The target is a putative phosphothreonine lyase domain-containing protein from Tenacibaculum. Its binding site spans strands bearing aromatic residues and lysines, the surrounding loops, and a helical region.

Target sequence: MSPDQKSPSKVNDDYWIYAFNEKDNYTLKRGNSGKWMIFEHISGIDAVWFTIRESVINGQLGNSAKVSTAKTNKNALDPDYKVICIYTANFDNKEDVERIEKNIRALGINHKLIYKLDKDIGKYESKGYKNLAATFSYSEAYFNVLKKLKENSFNKHVSLIEKDHHGKPLFKFIKLNLNDTELNIEKRKLIRLGFQIKHQEKLNNNCFYFSE

Starting minibinder, 93 residues: EERILSYDEIEAQLKSDFPDVDDSFFVLLLFGSDDAFLEYFAKRTGPAQADQLRNLLSRVDFDNMTESGLRRFIRLLPHILYGPDDDFGYAPR

Modelled complex:
């Protein structure tokens, strides 16, 4: 069963197309993964990708691969050249890394292969995004507010404002196309849940600020 | 026919599969607004990585999440969380 059959050269709404080994349930682990990289002109990328994709799905390479698409990416030095990344689970397992390289060559792919470690992307922290969460001052009270808003169907109309007033989060409610009566109904629902309405912009009847 | 997972089940599975990711990340992912979360994520990682997460989240409906859908999300998510934003650009000449 093929999870994705899209042609990279024809995709404009995603940066990447992925393929996964269908013969095991491996999930990419941070810290020791690396990848073999193949670069090819957009005019030839689809054929190379479908060859790699089929081999990944059948368990003949690593456990995942990705290919860049026609979607414009500001980080691309040459927008006409695309990349296939063929993942290896552990760069310290030299036998497996070399096995995957040999299997790429056995597919008739004679491109220059570049091996890149995921470990060296130091700006993301080795423990994932723990530091991202810490910046929000994520108290139990904050999490309880998020869960309360979800339970009462507010979560899709509320944005967290990153301004911290004595450790209490400030929220912005936005729901388009409400008249004043409907907006006041939403405010009263929040007041009944224990929130305080803080501010409404005079020229924007579709939003207001609130807090616990 | 697969049953729909509760948010508690989804949260528990995400925490189990990603034990090194801060629990608050998954609370924000599941219970926060997409715009606030993605803006925060973009400030810490970069706009291309945030766009990738936005695209993933646009195809996910946590209100109707099945076990197979969650497994598919779990396989994709680490490529965004752990992938460098510079994989796009290094075509050799």
């Amino acid at each position: 069963m093929s999870p994705d059959q899209k042609s990279p050269s024809k995709v404009n709404d995603d940066y990447w197309i992925y393929a996964f080994n269908e013969k095991d349930n491996y999930t990419l682990k941070r810290g020791n993964s690396g990848k073999w990289m193949i670069f090819e002109h957009i005019s030839g990328i689809d054929a190379v990708w479908f060859t790699i994709r089929e081999s990944v799905i059948n368990g003949q390479l690593g456990n995942s691969a990705k290919v860049s698409t026609a979607k414009t990416n500001k980080n691309a030095l040459d927008p006409d050249y695309k990349v296939i990344c063929i993942y290896t689970a552990n760069f310290d397992n030299k036998e497996d890394v070399e096995r995957i390289e040999k299997n790429i060559r056995a597919l008739g792919i004679n491109h220059k292969l570049i091996y890149k470690l995921d470990k060296d992307i130091g700006k993301y922290e080795s423990k994932g995004y723990k530091n991202l969460a810490a910046t929000f001052s994520y108290s139990e009270a904050y999490f309880n507010v998020l869960k309360k808003l979800k339970e009462n169907s507010f979560n899709k109309h509320v944005s967290l404002i990153e301004k911290d007033h004595h450790g209490k989060p400030l929220f912005k409610f936005i729901k388009l196309n409400l008249n004043d009566t409907e907006l006041n109904i939403e405010k009263r629902k929040l007041i009944r849940l224990g929130f305080q309405i803080k501010h409404q912009e005079k020229l924007n009847n579709n939003c207001f600020y609130f807090s616990e | 026919e697969e049953r729909i997972l509760s948010y508690d089940e989804i949260e528990a599975q995400l925490k189990s599969d990603f034990p090194d990711v801060d629990d608050s990340f998954f609370v924000l992912l599941l219970f926060g607004s997409d715009d606030a979360f993605l803006e925060y994520f973009a400030k810490r990682t970069g706009p291309a990585q945030a766009d990738q997460l936005r695209n993933l989240l646009s195809r996910v409906d946590f209100d109707n999440m099945t076990e197979s859908g969650l497994r598919r999300f779990i396989r994709l998510l680490p490529h965004i969380l752990y992938g460098p934003d510079d994989d796009f650009g290094y075509a050799p000449r």

Every structure and binding effect described here is computed, not measured. Each variant is built on the reference, the best design so far, and replaces it only if predicted to be better.

## Variant 1

Q: We change D to S at position 51, D to S at position 86 and F to Y at position 88. Binder D51 hydrogen-bonds to target Y15, D86 pairs with target K116, and F88 lies against target Y15 and W16. Would the binder lose predicted grip?

A: Yes, its modelled grip loosens, and no reliable pose emerges. Removing two interacting carboxylates may be responsible.

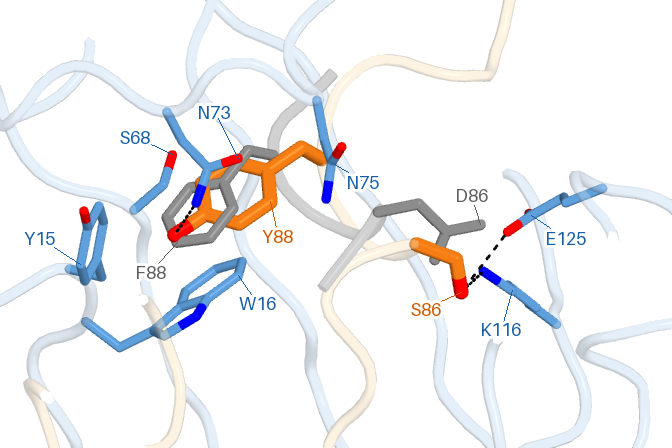
Edits at positions 86 and 88, old side chains gray and new orange, with target Y15, W16 and K116 blue. Only one of the repeated predictions is pictured each time, with dashes for its possible hydrogen bonds; some don't hold up in repeat predictions, and the text doesn't count them.

## Variant 2

Q: Take F to Q at position 25, A to I at position 36 and P to I at position 78. Binder F25 grazes target Y129, A36 meets target S159, and P78 rests on target T27 and L28. Which way, if any, does predicted binding move?

A: It stays about level in the prediction, so the reference stands. Q25 reaches target L132 and I36 adds target F136, perhaps offsetting I78's reduced contact.

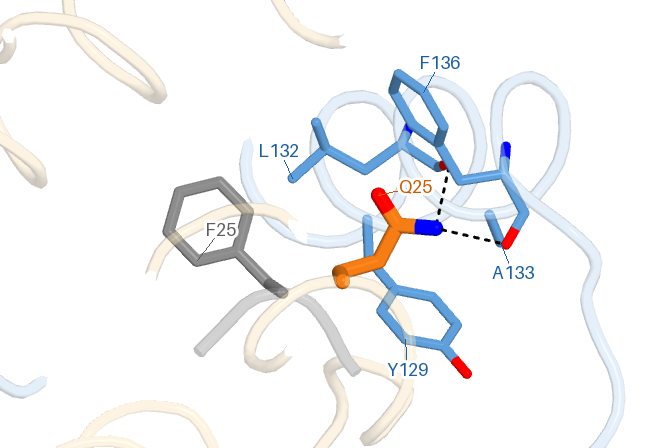
F to Q at position 25, with target Y129 and L132.

## Variant 3

Q: Consider D to M at position 51, Y to W at position 82 and P to L at position 84. Binder D51 bonds to target Y15, Y82 leans on target R30, and P84 brushes target I121. Would this compromise the modelled hold?

A: Yes, the prediction is worse, with no dependable pose. The larger side chains may fit poorly, or D51's hydrogen bond may be missed.

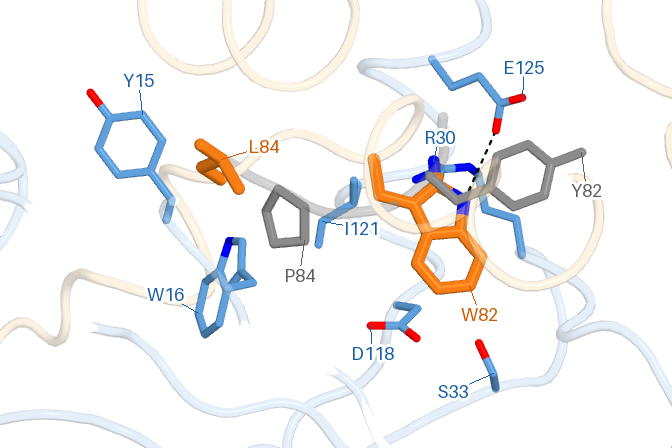
Edits at positions 82 and 84, with target R30 and I121.

## Variant 4

Q: We change D to Q at position 22, V to A at position 27 and F to S at position 88. The old residues touch target A133, F143 and the W16 region, respectively. Predicted gain, loss or no change?

A: Essentially no predicted change. S88 makes only glancing contacts, but binder G89 gains a backbone hydrogen bond to target N75, which may compensate.

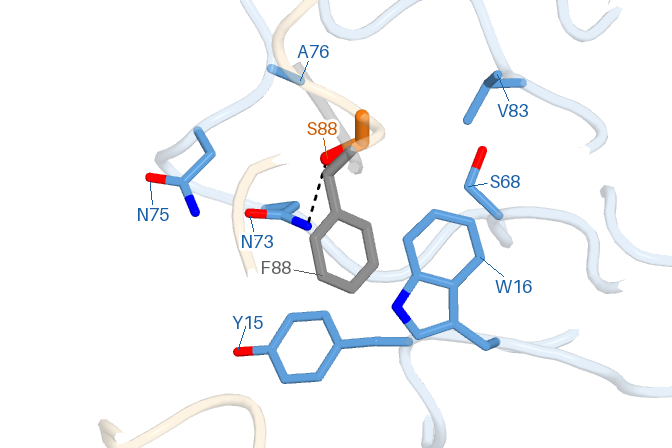
F to S at position 88, with target W16 and N75.

## Variant 5

Q: Take Y to W at position 40, Q to R at position 52 and L to Q at position 81. Binder Y40 contacts target L132, T135 and F136; Q52 meets target Y15 and W16; L81 lies against target Y129. Would the computed grip loosen?

A: Yes, the predicted loss is large and the pose uncertain. Making L81 polar could spoil its aromatic packing, though either other edit may contribute.

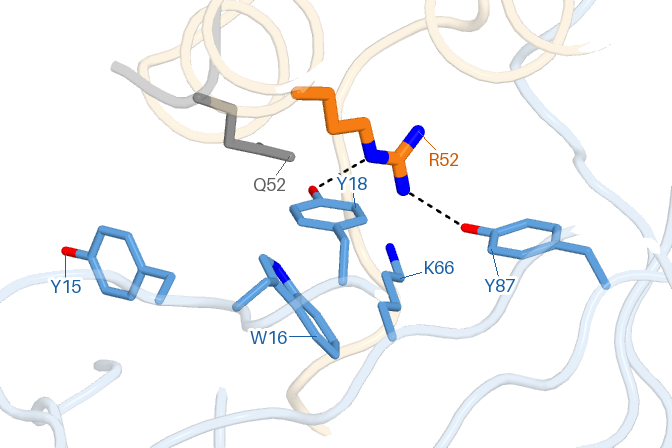
Q to R at position 52, with target Y15 and W16.

## Variant 6

Q: Try L to E at position 81, G to L at position 89 and R to F at position 93. Binder L81 touches target Y129, G89 skims target N75, and R93 has no steady partner. Where does predicted binding go?

A: Steeply downward in the model, without a trustworthy pose. A polar replacement for L81 is again a suspect, although it is not isolated.

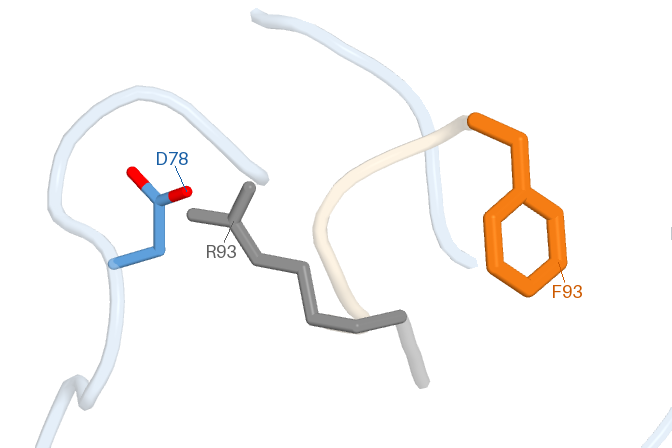
R to F at position 93, overlaid on the reference pose, with target D78.

## Variant 7

Q: We change N to S at position 55 and A to S at position 91. Binder N55 hydrogen-bonds to the backbone of target D13, and A91 grazes target F39. Is the hold expected to suffer?

A: Unlikely; the predicted hold stays about the same. S55 bonds to target D14, apparently trading one polar contact for another.

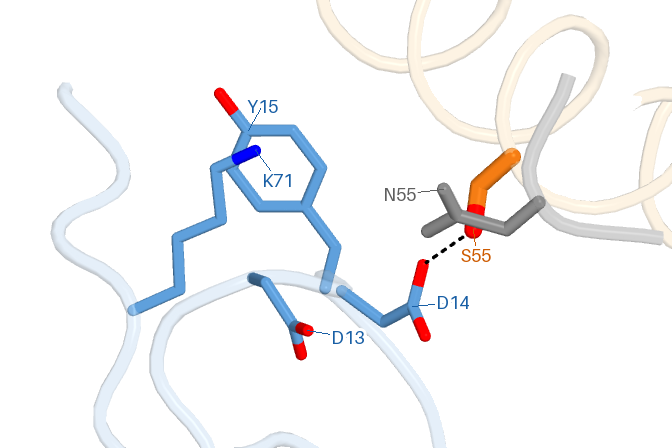
N to S at position 55, with target D13 and D14.

## Variant 8

Q: Consider R to E at position 44 and A to Y at position 48. Binder R44 hydrogen-bonds to target T135, while A48 hardly reaches target Y15. Computed gain, loss or no change?

A: A large predicted gain, and this becomes the reference. Y48 lies against target Y15 and hydrogen-bonds to target W16, while E44 meets target G128. Tyrosine plausibly fills space that alanine leaves empty, and removing a positive charge near target K127 may also help.

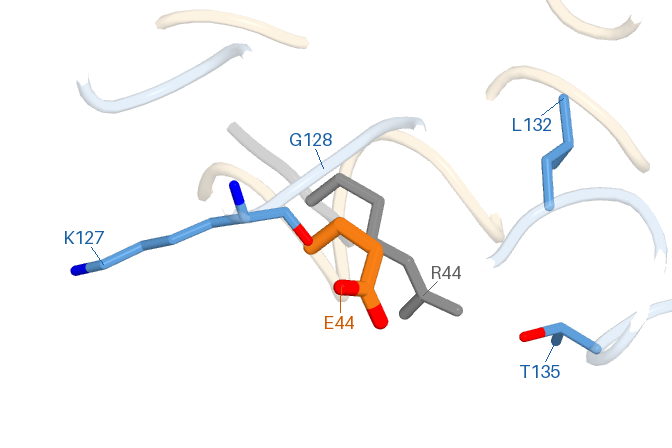
R to E at position 44, with target K127, G128 and T135.

## Variant 9

Q: Take E to D at position 11, D to P at position 20 and P to I at position 92. Binder E11 brushes target K147, D20 forms a salt bridge with target R30, and P92 rests on target F39. Would the binder lose modelled grip?

A: Yes, its predicted grip loosens. None of the new residues keeps a steady contact, and the binder's salt bridges to target R30 and D24 disappear, which probably contributes.

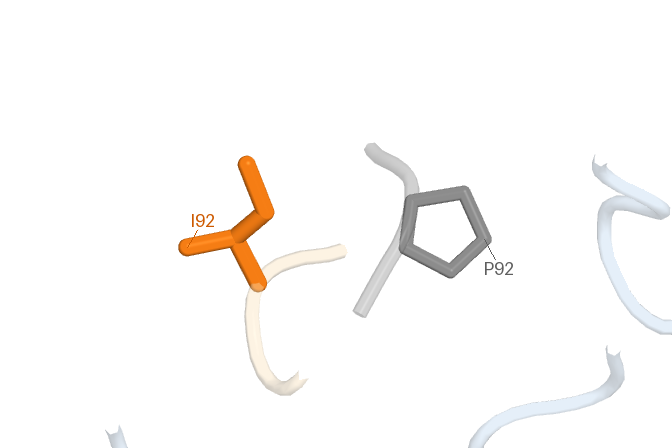
P to I at position 92, with the old binder overlaid on the new pose and no target residue nearby.

## Variant 10

Q: Try D to E at position 17, L to I at position 76 and F to A at position 88. Binder D17 has no steady partner, L76 touches target Y18 and F20, and F88 spreads across target Y15, W16 and nearby residues. Which way does computed binding move, if at all?

A: Upward in the prediction, and these edits carry forward. I76 keeps both aromatic partners, A88 retains target W16, and E17 grazes target K29. Binder V21 and Y82 gain contact with target Y129, so the benefit may come from the interface resettling.

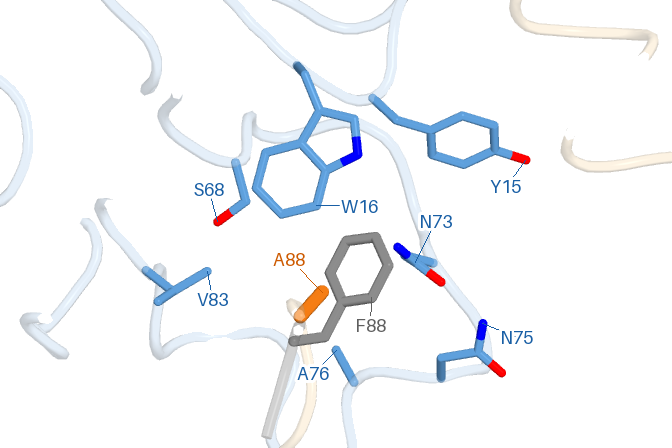
F to A at position 88, with target Y15 and W16.

## Variant 11

Q: We change D to P at position 22, S to E at position 24 and K to E at position 43. Binder D22 touches target A133, S24 skims it, and K43 has no lasting contact. Would this compromise the predicted hold?

A: Unlikely; the computed hold is about the same. P22 meets target Y129 and E24 reaches target F143, without evident net benefit.

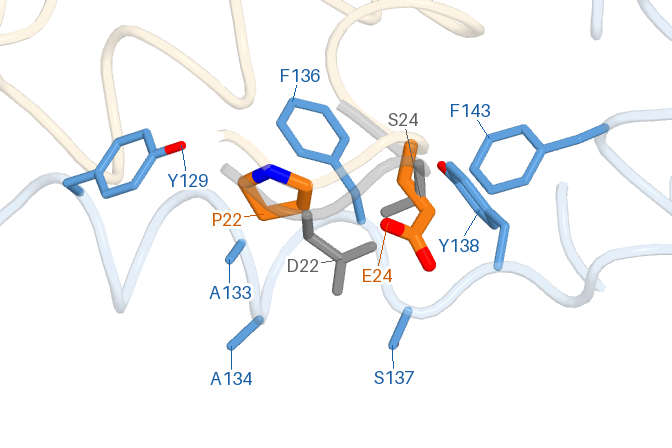
Edits at positions 22 and 24, with target Y129, A133 and F143.

## Variant 12

Q: Consider D to Y at position 51, Y to R at position 82 and G to T at position 89. Binder D51 touches target Y15; Y82 nestles among target R30, I121, E125 and Y129; G89 brushes target N75. Modelled gain, loss or no change?

A: A predicted loss. R82 pairs with target D118, and Y51 and T89 hydrogen-bond to the target backbone, but these bonds may not repay the loss of Y82's broad packing.

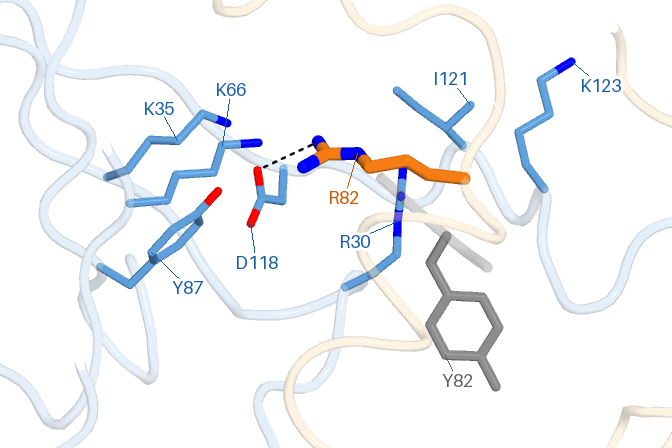
Y to R at position 82, with target R30 and D118.

## Variant 13

Q: Take E to L at position 44 and T to M at position 45. Binder E44 currently touches target L132, and T45 meets target Y124. Would the predicted grip slacken?

A: No, the modelled grip hardly changes. L44 lies against target N131, L132 and F136, and M45 meets target G128. A negative charge at position 44 therefore seems dispensable.

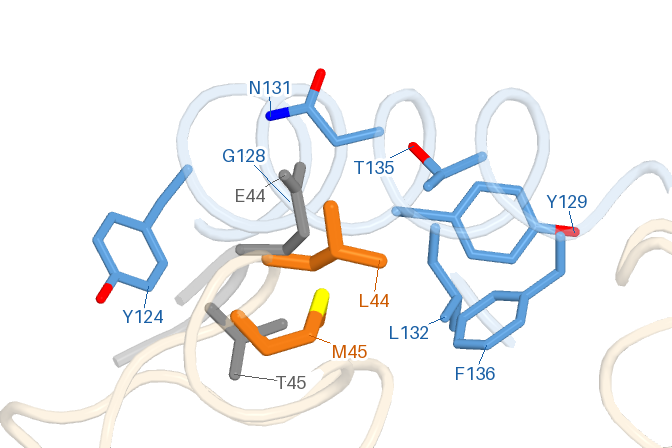
Edits at positions 44 and 45, with target G128, L132 and F136.

## Variant 14

Q: Try D to F at position 22, R to M at position 75 and D to M at position 87. Binder D22 touches target A133, R75 bonds to the target loop around D24, and D87 forms salt bridges with target K35, K66 and K116. In what direction does predicted binding move?

A: Downward, by the calculation. F22 loses contact, while M75 and M87 still touch target F20 and W16, respectively. Methionine cannot replace the salt bridges, a likely cause.

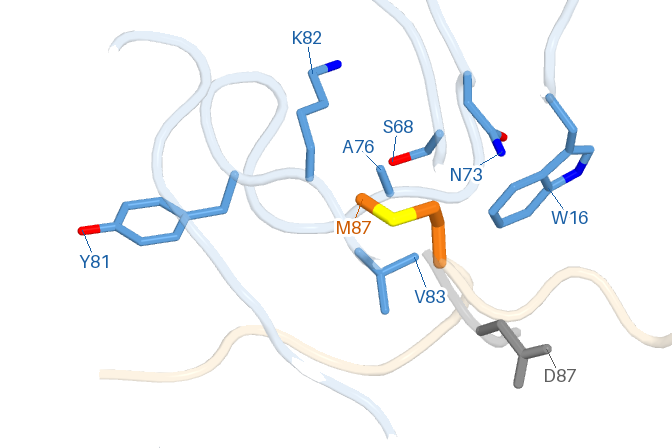
D to M at position 87, with target W16, S68 and A76.

## Variant 15

Q: We change S to E at position 24, A to D at position 36 and R to N at position 93. Binder S24 skims target A133, while A36 and R93 have no steady partners here. Would the computed hold be compromised?

A: Unlikely; the predicted hold tightens, giving a new reference. E24 stretches across target A133, F136 and F143, while D36 and N93 remain unengaged. Glutamate's longer reach may help, but variant 11 includes it without a gain, so contacts alone do not explain this.

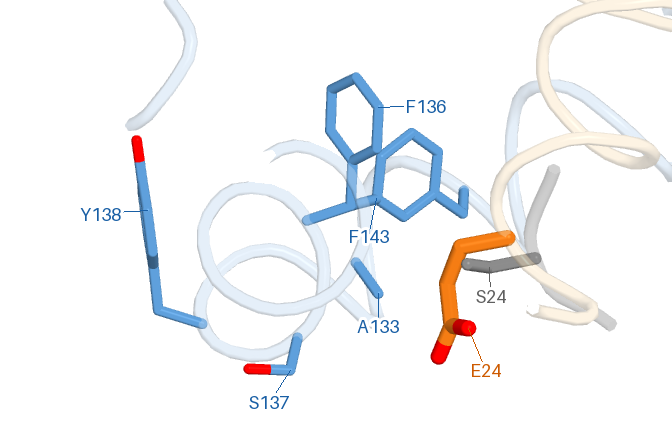
S to E at position 24, with target A133, F136 and F143.

## Variant 16

Q: Consider Y to Q at position 7, Y to A at position 82 and D to N at position 85. Binder Y7 touches target K150, Y82 rests on target R30 and Y129, and D85's backbone bonds to target N75. Predicted gain, loss or no change?

A: A large predicted loss. Q7 keeps its partner, but A82 and N85 make only faint contact. Losing the ring at position 82 is a plausible cause, alongside the lost backbone bond.

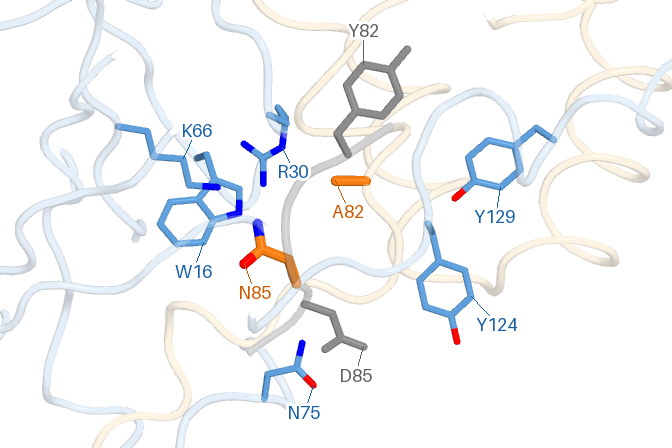
Edits at positions 82 and 85, with target R30, N75 and Y129.

## What the target wants

The best predicted design is variant 15, which also carries the edits of variants 8 and 10 and ranks far above the start.

Final sequence: EERILSYDEIEAQLKSEFPDVDDEFFVLLLFGSDDDFLEYFAKETGPYQADQLRNLLSRVDFDNMTESGLRRFIRILPHILYGPDDDAGYAPN

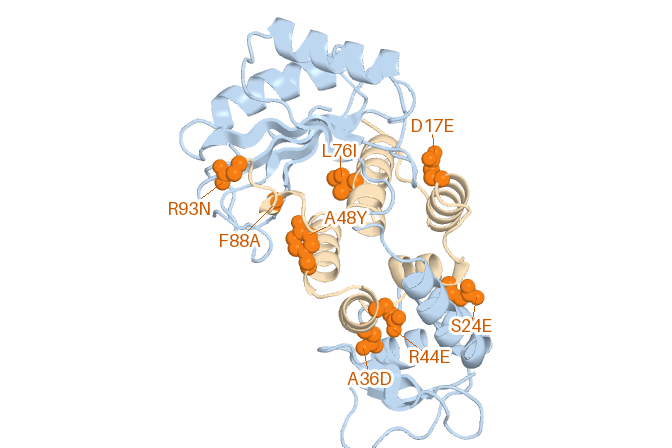
The final complex, target pale blue and binder pale orange, with side chains changed from the start as orange spheres.

Because edits always come in groups, lessons about single positions are inferences. The predictions favor acidic binder residues D86 and D87 facing the target's strand lysines, and binder R75 donating hydrogen bonds to the loop around target D24. They favor binder Y48 and D51 beside target Y15, and an aliphatic side chain at position 76 against target Y18 and F20. Binder L28, F31 and Y40 supply hydrophobic packing along the target's helical region, joined by E24.

Around target Y129 and R30, the predictions favor keeping binder L81 and Y82. There is more freedom at binder position 88, which can be small, and position 44, which accepts glutamate or leucine. The edits to avoid, on this computed evidence, are polar replacements for binder L81, substitutions of Y82 or D51, and exchanges of salt-bridging residues for nonpolar ones.